A tyrosine on one of the target's strands is the landmark of this site, offering both an aromatic ring and a hydroxyl among hydrophobic and charged neighbours. The target is a LytR/AlgR family response regulator transcription factor from Flavobacterium, possibly just one domain of it, and the binder is an antibody Fv.

Target sequence: MCKSGPKHYKIALSDILYIEGLRDYIRIHTNDEKIMALENMKDILEKLPNQFIRIHRSYIIPKDKIKVIDGNQILMKSGNALPIGETYKKLVSEWLV

Starting design: VH: QVQLVQSGAEVKKPGSSVKVSCKASGGSSRYDLYSWVRQAPGQGLEWMGWILTGTGDTNYAQKFQGRVIITADESSNTAYMELNSLKSEDTAVYYCAKEVTIFRRVGGKKERDHIYIWGQGTMVTVSS VL: DIVLTQTPLSLPVSLGDQASISCRSSQSPNRLSDNIYLHWYLQKPGQSPKLLIYKVSRRASGVPDRFSGSGSGTDFTLKISRVEAEDLGVYFCSQLSFYLIWTFGAGTKLELK

Predicted complex (target, then binder):
Amino acid sequence: MCKSGPKHYKIALSDILYIEGLRDYIRIHTNDEKIMALENMKDILEKLPNQFIRIHRSYIIPKDKIKVIDGNQILMKSGNALPIGETYKKLVSEWLV
Amino acid sequence: QVQLVQSGAEVKKPGSSVKVSCKASGGSSRYDLYSWVRQAPGQGLEWMGWILTGTGDTNYAQKFQGRVIITADESSNTAYMELNSLKSEDTAVYYCAKEVTIFRRVGGKKERDHIYIWGQGTMVTVSS
Amino acid sequence: DIVLTQTPLSLPVSLGDQASISCRSSQSPNRLSDNIYLHWYLQKPGQSPKLLIYKVSRRASGVPDRFSGSGSGTDFTLKISRVEAEDLGVYFCSQLSFYLIWTFGAGTKLELK
């Protein structure tokens, strides 16, 4: 189920490139803009559909936009290279099987 | 324990600009949210915008878009609000506010809440 | 954007009265999180707003227990069980949206009859 953001920001889930955690704030990176919200990474992940996976304490990505997994990083189709957190490596490897 | 101290009152002519400072004493973190709110004499509170330090992201209320610039100097724990092209209608008290995290223990459980603390306000008078 | 409508705008009272102030939001301030950042402030002349109630019903430190907040959905209420002279002033509700947009009610002036 695709949920857009609040009325002021209508964010299609397909437009999300990745979500960045900034303590008690998140920055939602889209093709066109970066959107700040008061939310933590655990709570936003619970509201997102299963194609979103947490790869780092500070990063959530949509699986369908992964280009390459290279050692300790994931290269996104957009060109962003995002680190895999040490405690997330097992989760990421299990998803790849 | 965090205190916000704003710069002193200013008298300005129409068409000029004002820049108000807001220095935080203590409570610094990597990402601090500062908001600016104004209140014209006898009127309500009006949010102007915010800055998140650490990233430099800003968001301005539509009414002030194009006239307001909010900045911060992380080394001095100071936020700034600059309002350009002043009119007499801009005569107001300008408040800074900083989001702070507070913690409560309820039966051994730690709860985490977010509130704003406020500066003392800065009177800006715009008159010819 | 969420609009907050306070009623009444003026509330004349006698000392010792119970007072009740309503804040209605134009849409539920529901969020992706379960937190509702609806707050109540008291502002006295020449002063910055002072936080009384945060997150609908939580009293700020040092606020007397005669102040209580309640509500859900779009309807929120601040109650003062016995008004004292120090309680006179203008009361504002506010809310902070998921996207960090901060809005305020127009205020309610609590004043002596």

Every structure and binding effect here is a model's presumably sensible guess, not a measurement. Numbering runs sequentially along each chain. Each step makes replacements in the parent, meaning the best design so far.

Does binding survive heavy-chain Y31N and L52Q intact?

Result: No, it is predicted to weaken greatly. In the parent, heavy-chain Y31 lies against target L22 and R23, and heavy-chain L52 against target Y25 and M36. The variant cannot be placed reliably, so its contacts are unknown. Polar amides probably cover these surfaces poorly, though the blame cannot be divided.

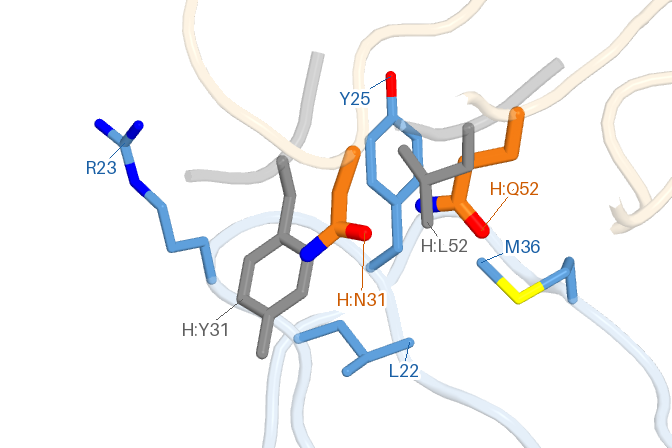
Heavy-chain L52Q and Y31N near target L22, R23, Y25 and M36, with old side chains gray, new ones orange and target residues blue. Throughout, dashed lines are the polar contacts of just the one model drawn; the text follows the consensus of the predictions, so the two can differ.

What's the verdict on light-chain L32F and Y99W?

Result: Favourable: predicted binding improves, and this becomes the parent. Light-chain L32 only grazes target E39 and K47, whereas F32 settles against target L13, I44 and L48, a hydrophobic patch on the helices. Light-chain W99 keeps the tyrosine's contacts with target Y9, I11 and I35 and adds I28 and A37. Light-chain D34 also gains a salt bridge to target K47. Burying more nonpolar surface plausibly helps, but this step isolates neither replacement.

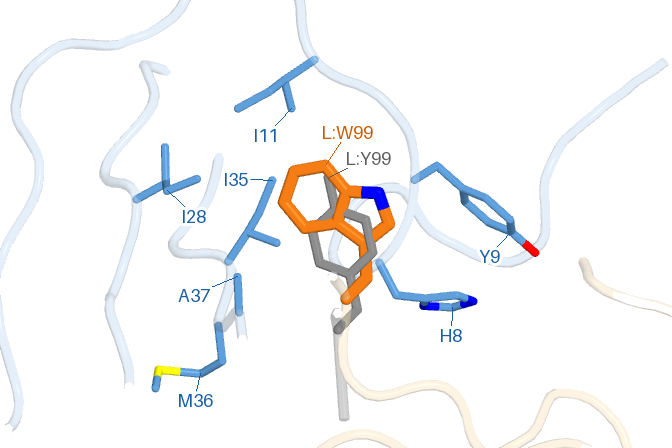
Light-chain Y99W among target Y9, I11, I28, I35 and A37.

Is it true that heavy-chain Y31L would leave binding unaffected?

Result: No, binding is expected to drop. Leucine still meets target L22 and R23, but heavy-chain T55 loses touch with target L22. The tyrosine's broad ring may fit this spot better and help position the neighbouring loop.

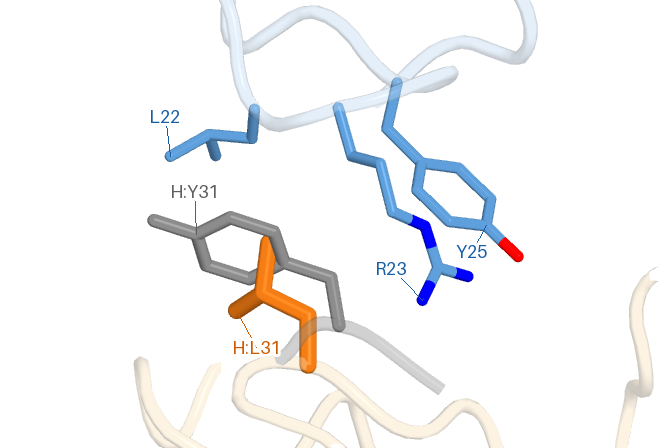
Heavy-chain Y31L beside target L22, R23 and Y25.

Quick check on heavy-chain R112S with light-chain F32Y: gain, loss, or wash?

Result: A predicted loss. Heavy-chain R112 forms a salt bridge with target D24, while serine makes no lasting contact. The pose shifts, and light-chain Y32 leaves the helical patch for target S4 and G5. New hydrogen bonds join it to target S4 and K47, and heavy-chain S29 to target R23, but light-chain D34 loses its salt bridge. These bonds apparently cannot repay the lost charge pairing and hydrophobic burial.

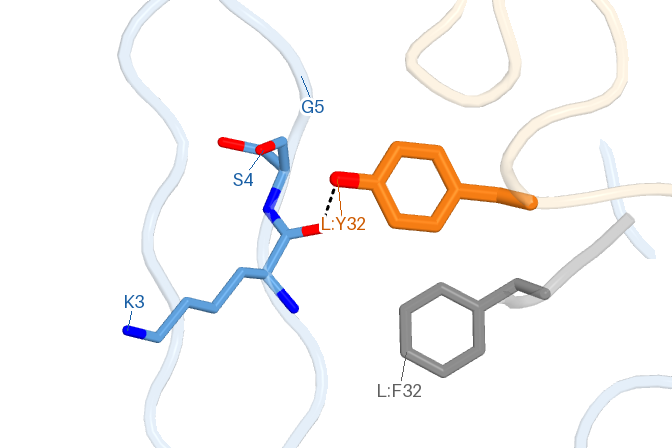
Light-chain F32Y near target K3, S4 and G5, with the old binder laid onto the new pose.

If heavy-chain Y31R and L52Q were made, would you call the binder stronger or weaker?

Result: Much weaker, by prediction. The parent's residues rest on target L22, R23, Y25 and M36, but the variant has no dependable pose. Arginine might be repelled by target R23. Both variants carrying heavy-chain L52Q fare very badly, which casts suspicion on the glutamine without isolating it.

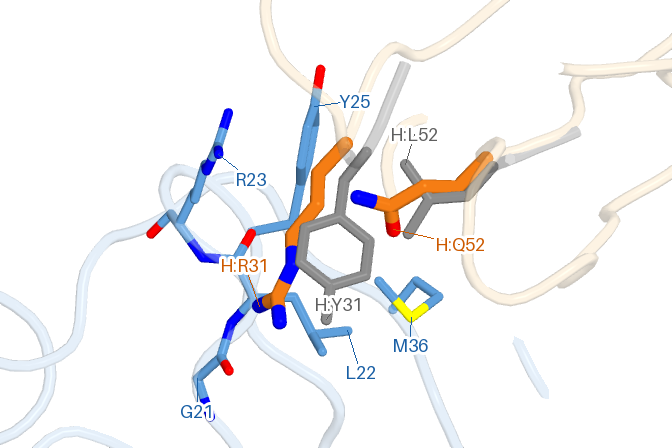
Heavy-chain Y31R and L52Q near target L22, R23, Y25 and M36, with the variant laid onto the parent's pose.

Could you say whether the binder attaches better after heavy-chain T55M?

Result: No, it is modelled to attach about as before, and the parent stays. Threonine touches target L22 and R27, methionine only L22. The longer side chain seems tolerated without adding anything useful.

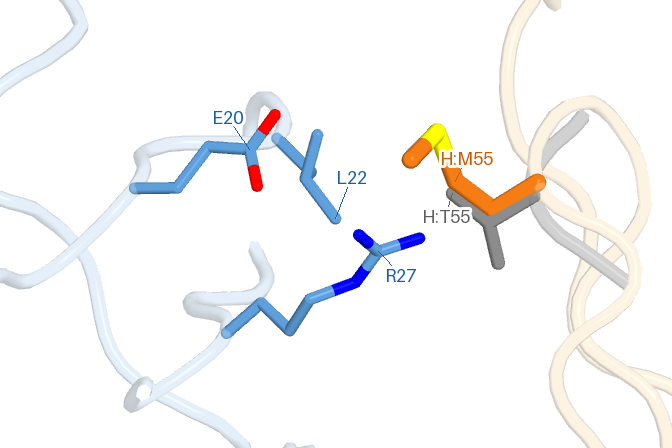
Heavy-chain T55M beside target E20, L22 and R27.

Does binding come through heavy-chain L33W and light-chain L100M intact?

Result: No, computed binding falls sharply. Both leucines press on target Y25, and light-chain L100 also covers target M36, A37 and L38. No trustworthy pose emerges for the variant. Tryptophan may crowd the tyrosine, or flexible methionine may fill the space less well than branched leucine.

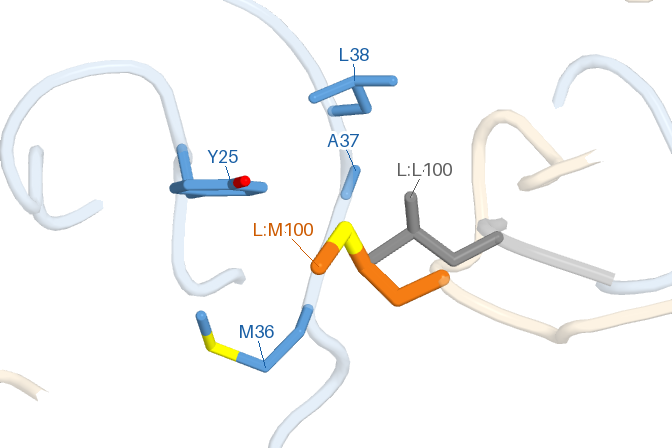
Light-chain L100M near target Y25, M36, A37 and L38.

What's the verdict on heavy-chain N59D with light-chain L100R?

Result: Unfavourable, with weaker predicted binding. Heavy-chain position 59 only skims target K7 either way. Light-chain R100 retains target M36 and L38 but gives up Y25 and A37. Despite some gains elsewhere, the backbone hydrogen bond from light-chain F98 to target L38 disappears, as does the salt bridge to target K47. A charge probably sits badly on this nonpolar surface.

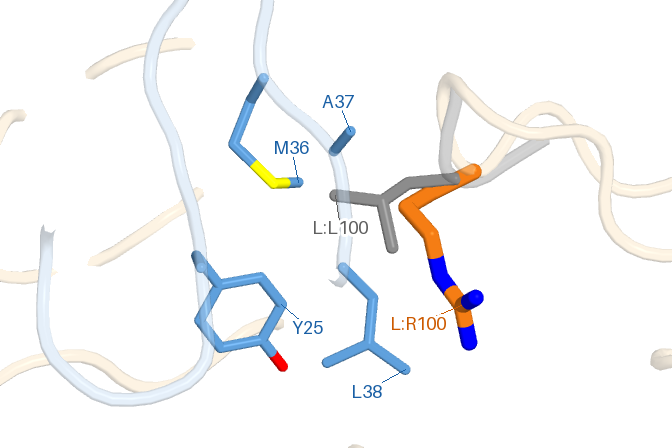
Light-chain L100R near target Y25, M36, A37 and L38.

Is it true that light-chain S33K would make no difference to binding?

Result: No, modelled binding drops. Serine hardly reaches target E39 and K47. Lysine forms salt bridges with target D43 and E46, but approaches the like charge of target K42. Meanwhile light-chain F32 slips off target I44 and L48, and light-chain D34 parts from target K47. New salt bridges can apparently cost more than they bring when they displace a well-seated loop.

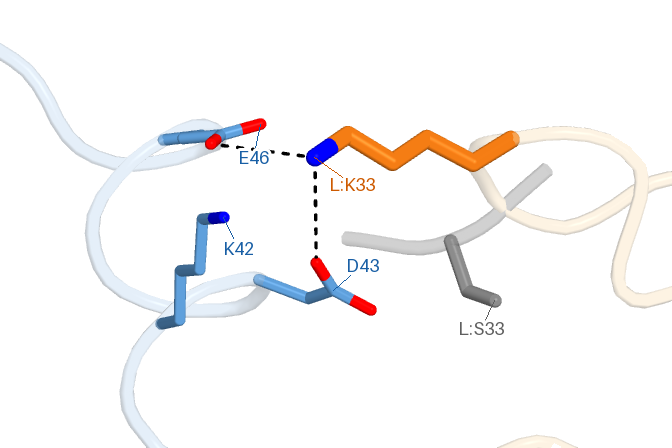
Light-chain S33K near target K42, D43 and E46, with the old binder laid onto the new pose.

Heavy-chain L33Q with light-chain R31H: gain, loss, or wash?

Result: A computed loss. Heavy-chain Q33 still meets target Y25, though with a more polar side chain. Light-chain R31 leans on target L13, whereas histidine merely brushes target L38. Light-chain F32 also trades target L48 for K47, and heavy-chain T101 loses its hydrogen bond to target D24. Either replacement could be responsible.

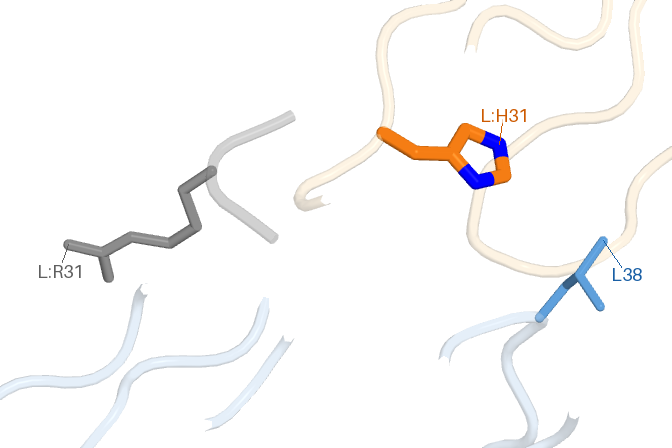
Light-chain R31H near target L38, with the old binder laid onto the new pose.

With heavy-chain Y31L and light-chain L96Y, would you call the binder stronger or weaker?

Result: Weaker, as modelled. Heavy-chain L31 keeps target L22 and R23, and light-chain position 96 stays at the fringe of target L38. Among other shifts, heavy-chain T55 again loses target L22, and heavy-chain H114 loses target L38. Since Y31L is unfavourable alone, this step says little about L96Y.

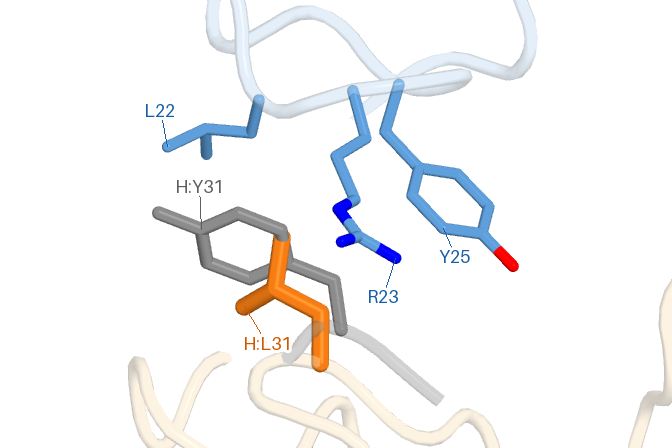
Heavy-chain Y31L with target L22, R23 and Y25.

Could you say whether heavy-chain E99I makes the binder attach better?

Result: Yes, it is predicted to attach better, and this becomes the parent. Glutamate hydrogen-bonds to target Y25, which isoleucine scarcely contacts. Light-chain S33 gains a hydrogen bond to target E39, while light-chain W99 loses target A37. These contacts do not clearly explain the gain. Perhaps stripping water from the glutamate costs more than its hydrogen bond returns.

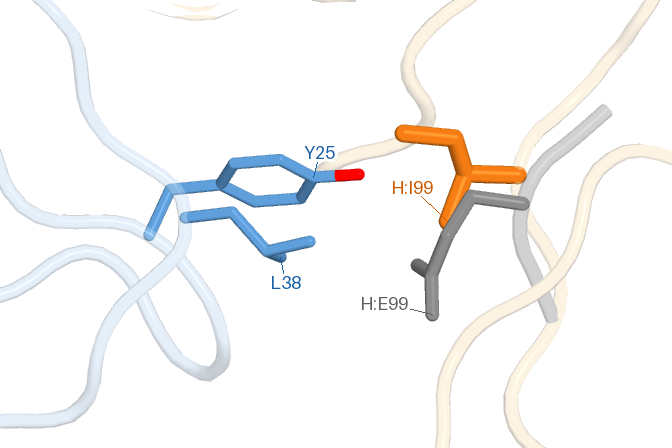
Heavy-chain E99I near target Y25 and L38.

Does binding survive heavy-chain T55M and I99L intact?

Result: Yes, and it is predicted to improve, so both replacements enter the parent. Heavy-chain M55 touches target L22 and R27, as threonine does. Heavy-chain L99 now nestles against target Y25 and L38, suggesting that leucine's branching fits better than isoleucine's. Packing also appears between heavy-chain T101 and target D24, light-chain L96 and target L38, and light-chain W99 and target A37. With T55M neutral alone earlier, I99L is the likelier contributor.

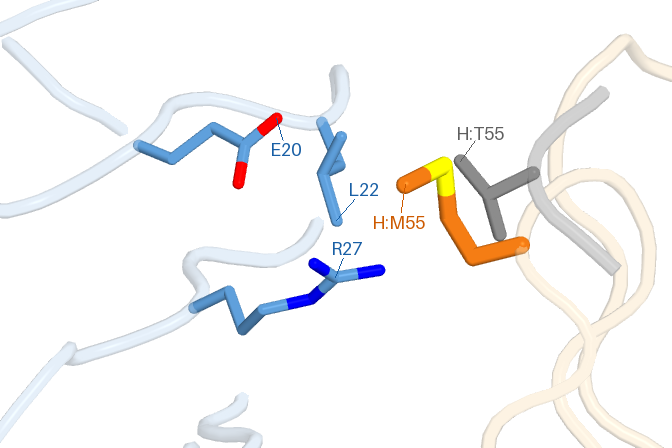
Heavy-chain T55M with target E20, L22 and R27.

What's the verdict on heavy-chain R30P with light-chain I101G?

Result: Strongly unfavourable, with far weaker predicted binding. Proline makes fuller contact with target R23 than arginine does, but glycine abandons the isoleucine's contact with target P6. Light-chain F32 loses target L13, and the salt bridge to target K47 breaks, although new hydrogen bonds form. Proline restricts a backbone and glycine loosens it, so either may disturb its loop.

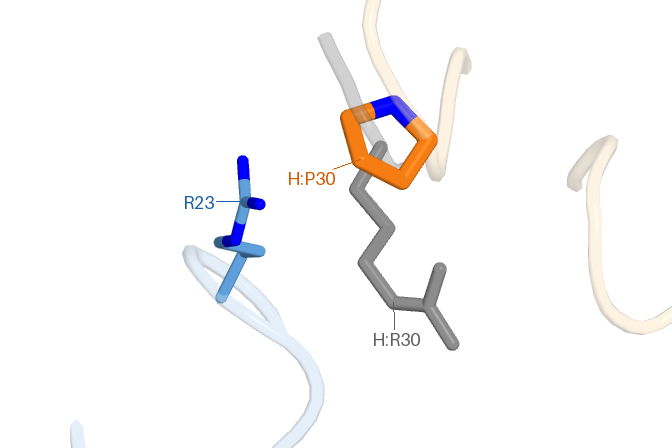
Heavy-chain R30P beside target R23.

Is it true that light-chain F32S would leave binding unaffected?

Result: No, binding is expected to fall. Phenylalanine covers target L13, I44 and L48, while serine finds no stable partner. Light-chain D34 loses its salt bridge, and heavy-chain L99 and T101 lose packing on target L38 and D24, respectively. This lone replacement suggests that the ring steadies the interface beyond its own patch.

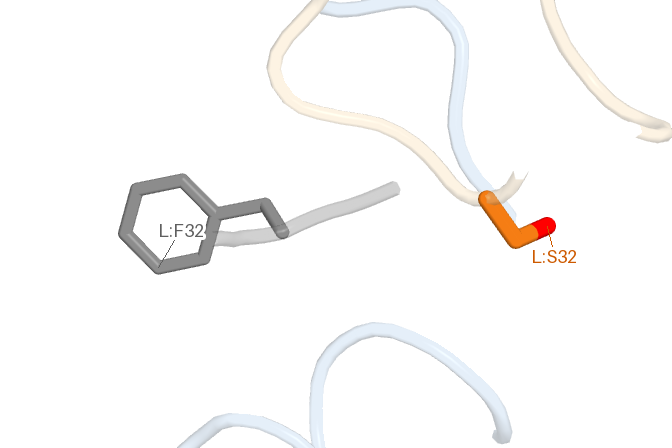
Light-chain F32S, with the old binder laid onto the new pose and no target residue near enough to draw.

Quick check on heavy-chain M55T with light-chain W99Y: gain, loss, or wash?

Result: A predicted wash, so the parent stays. Threonine keeps target L22 but not R27, and tyrosine keeps target I11 and I35 but not Y9, I28 or A37. Those extra contacts seem to matter little, which points to light-chain F32 and heavy-chain L99 as the main sources of the earlier paired gains.

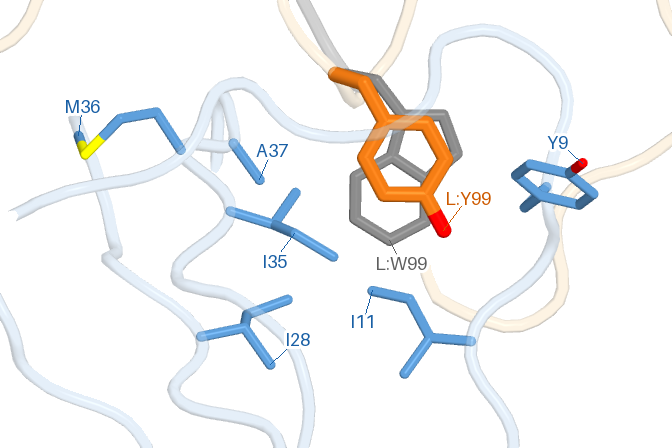
Light-chain W99Y among target Y9, I11, I28, I35 and A37.

If heavy-chain N59I and light-chain Y37H were made, would the binder be stronger or weaker?

Result: Weaker, by prediction. Heavy-chain position 59 exchanges a faint contact with target Y9 for faint ones with target G5 and P6. Light-chain H37 meets target L38 as the tyrosine does, but light-chain L96 loses that residue and light-chain F32 loses target L13. The smaller ring may support its neighbours less well, though neither replacement is isolated.

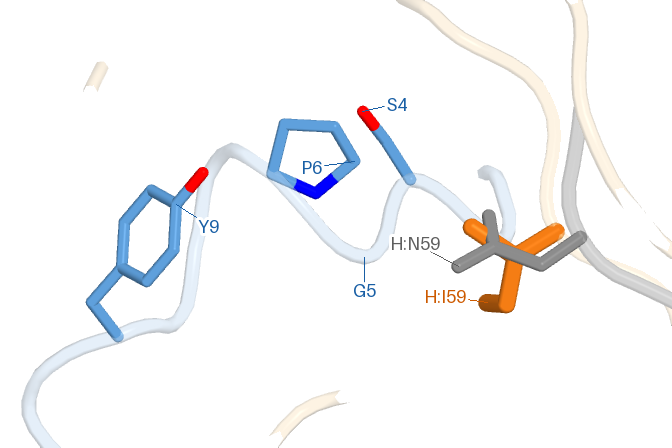
Heavy-chain N59I near target S4, G5, P6 and Y9.

The best design overall carries heavy-chain T55M and E99L with light-chain L32F and Y99W. It is predicted to bind far better than the start, with a confidently modelled interface.

Final design: VH: QVQLVQSGAEVKKPGSSVKVSCKASGGSSRYDLYSWVRQAPGQGLEWMGWILTGMGDTNYAQKFQGRVIITADESSNTAYMELNSLKSEDTAVYYCAKLVTIFRRVGGKKERDHIYIWGQGTMVTVSS VL: DIVLTQTPLSLPVSLGDQASISCRSSQSPNRFSDNIYLHWYLQKPGQSPKLLIYKVSRRASGVPDRFSGSGSGTDFTLKISRVEAEDLGVYFCSQLSFWLIWTFGAGTKLELK

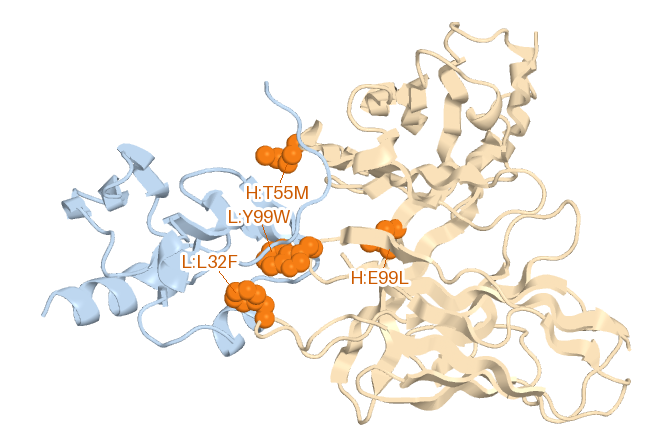
The whole final complex, with the target pale blue, the binder pale orange and side chains that differ from the start as orange spheres.

The predictions favour snug hydrophobic cover over target Y25, M36 and L38, supplied by leucines at heavy-chain 33, 52 and 99 and light-chain 100. They also favour phenylalanine at light-chain 32 for target L13, I44 and L48, and tyrosine at heavy-chain 31 for target L22 and R23. Around these, the best model keeps salt bridges from heavy-chain D57 and R112 and light-chain D34 to target R27, D24 and K47, respectively, plus the backbone hydrogen bond from light-chain F98 to target L38. Heavy-chain 55 appears to accept threonine or methionine, and light-chain 99 tyrosine or tryptophan.

Although the evidence often comes from paired replacements, the predictions discourage polar, charged or oversized side chains around target Y25, and the combination of proline at heavy-chain 30 with glycine at light-chain 101. They also discourage new polar contacts that pull light-chain F32 off its hydrophobic patch.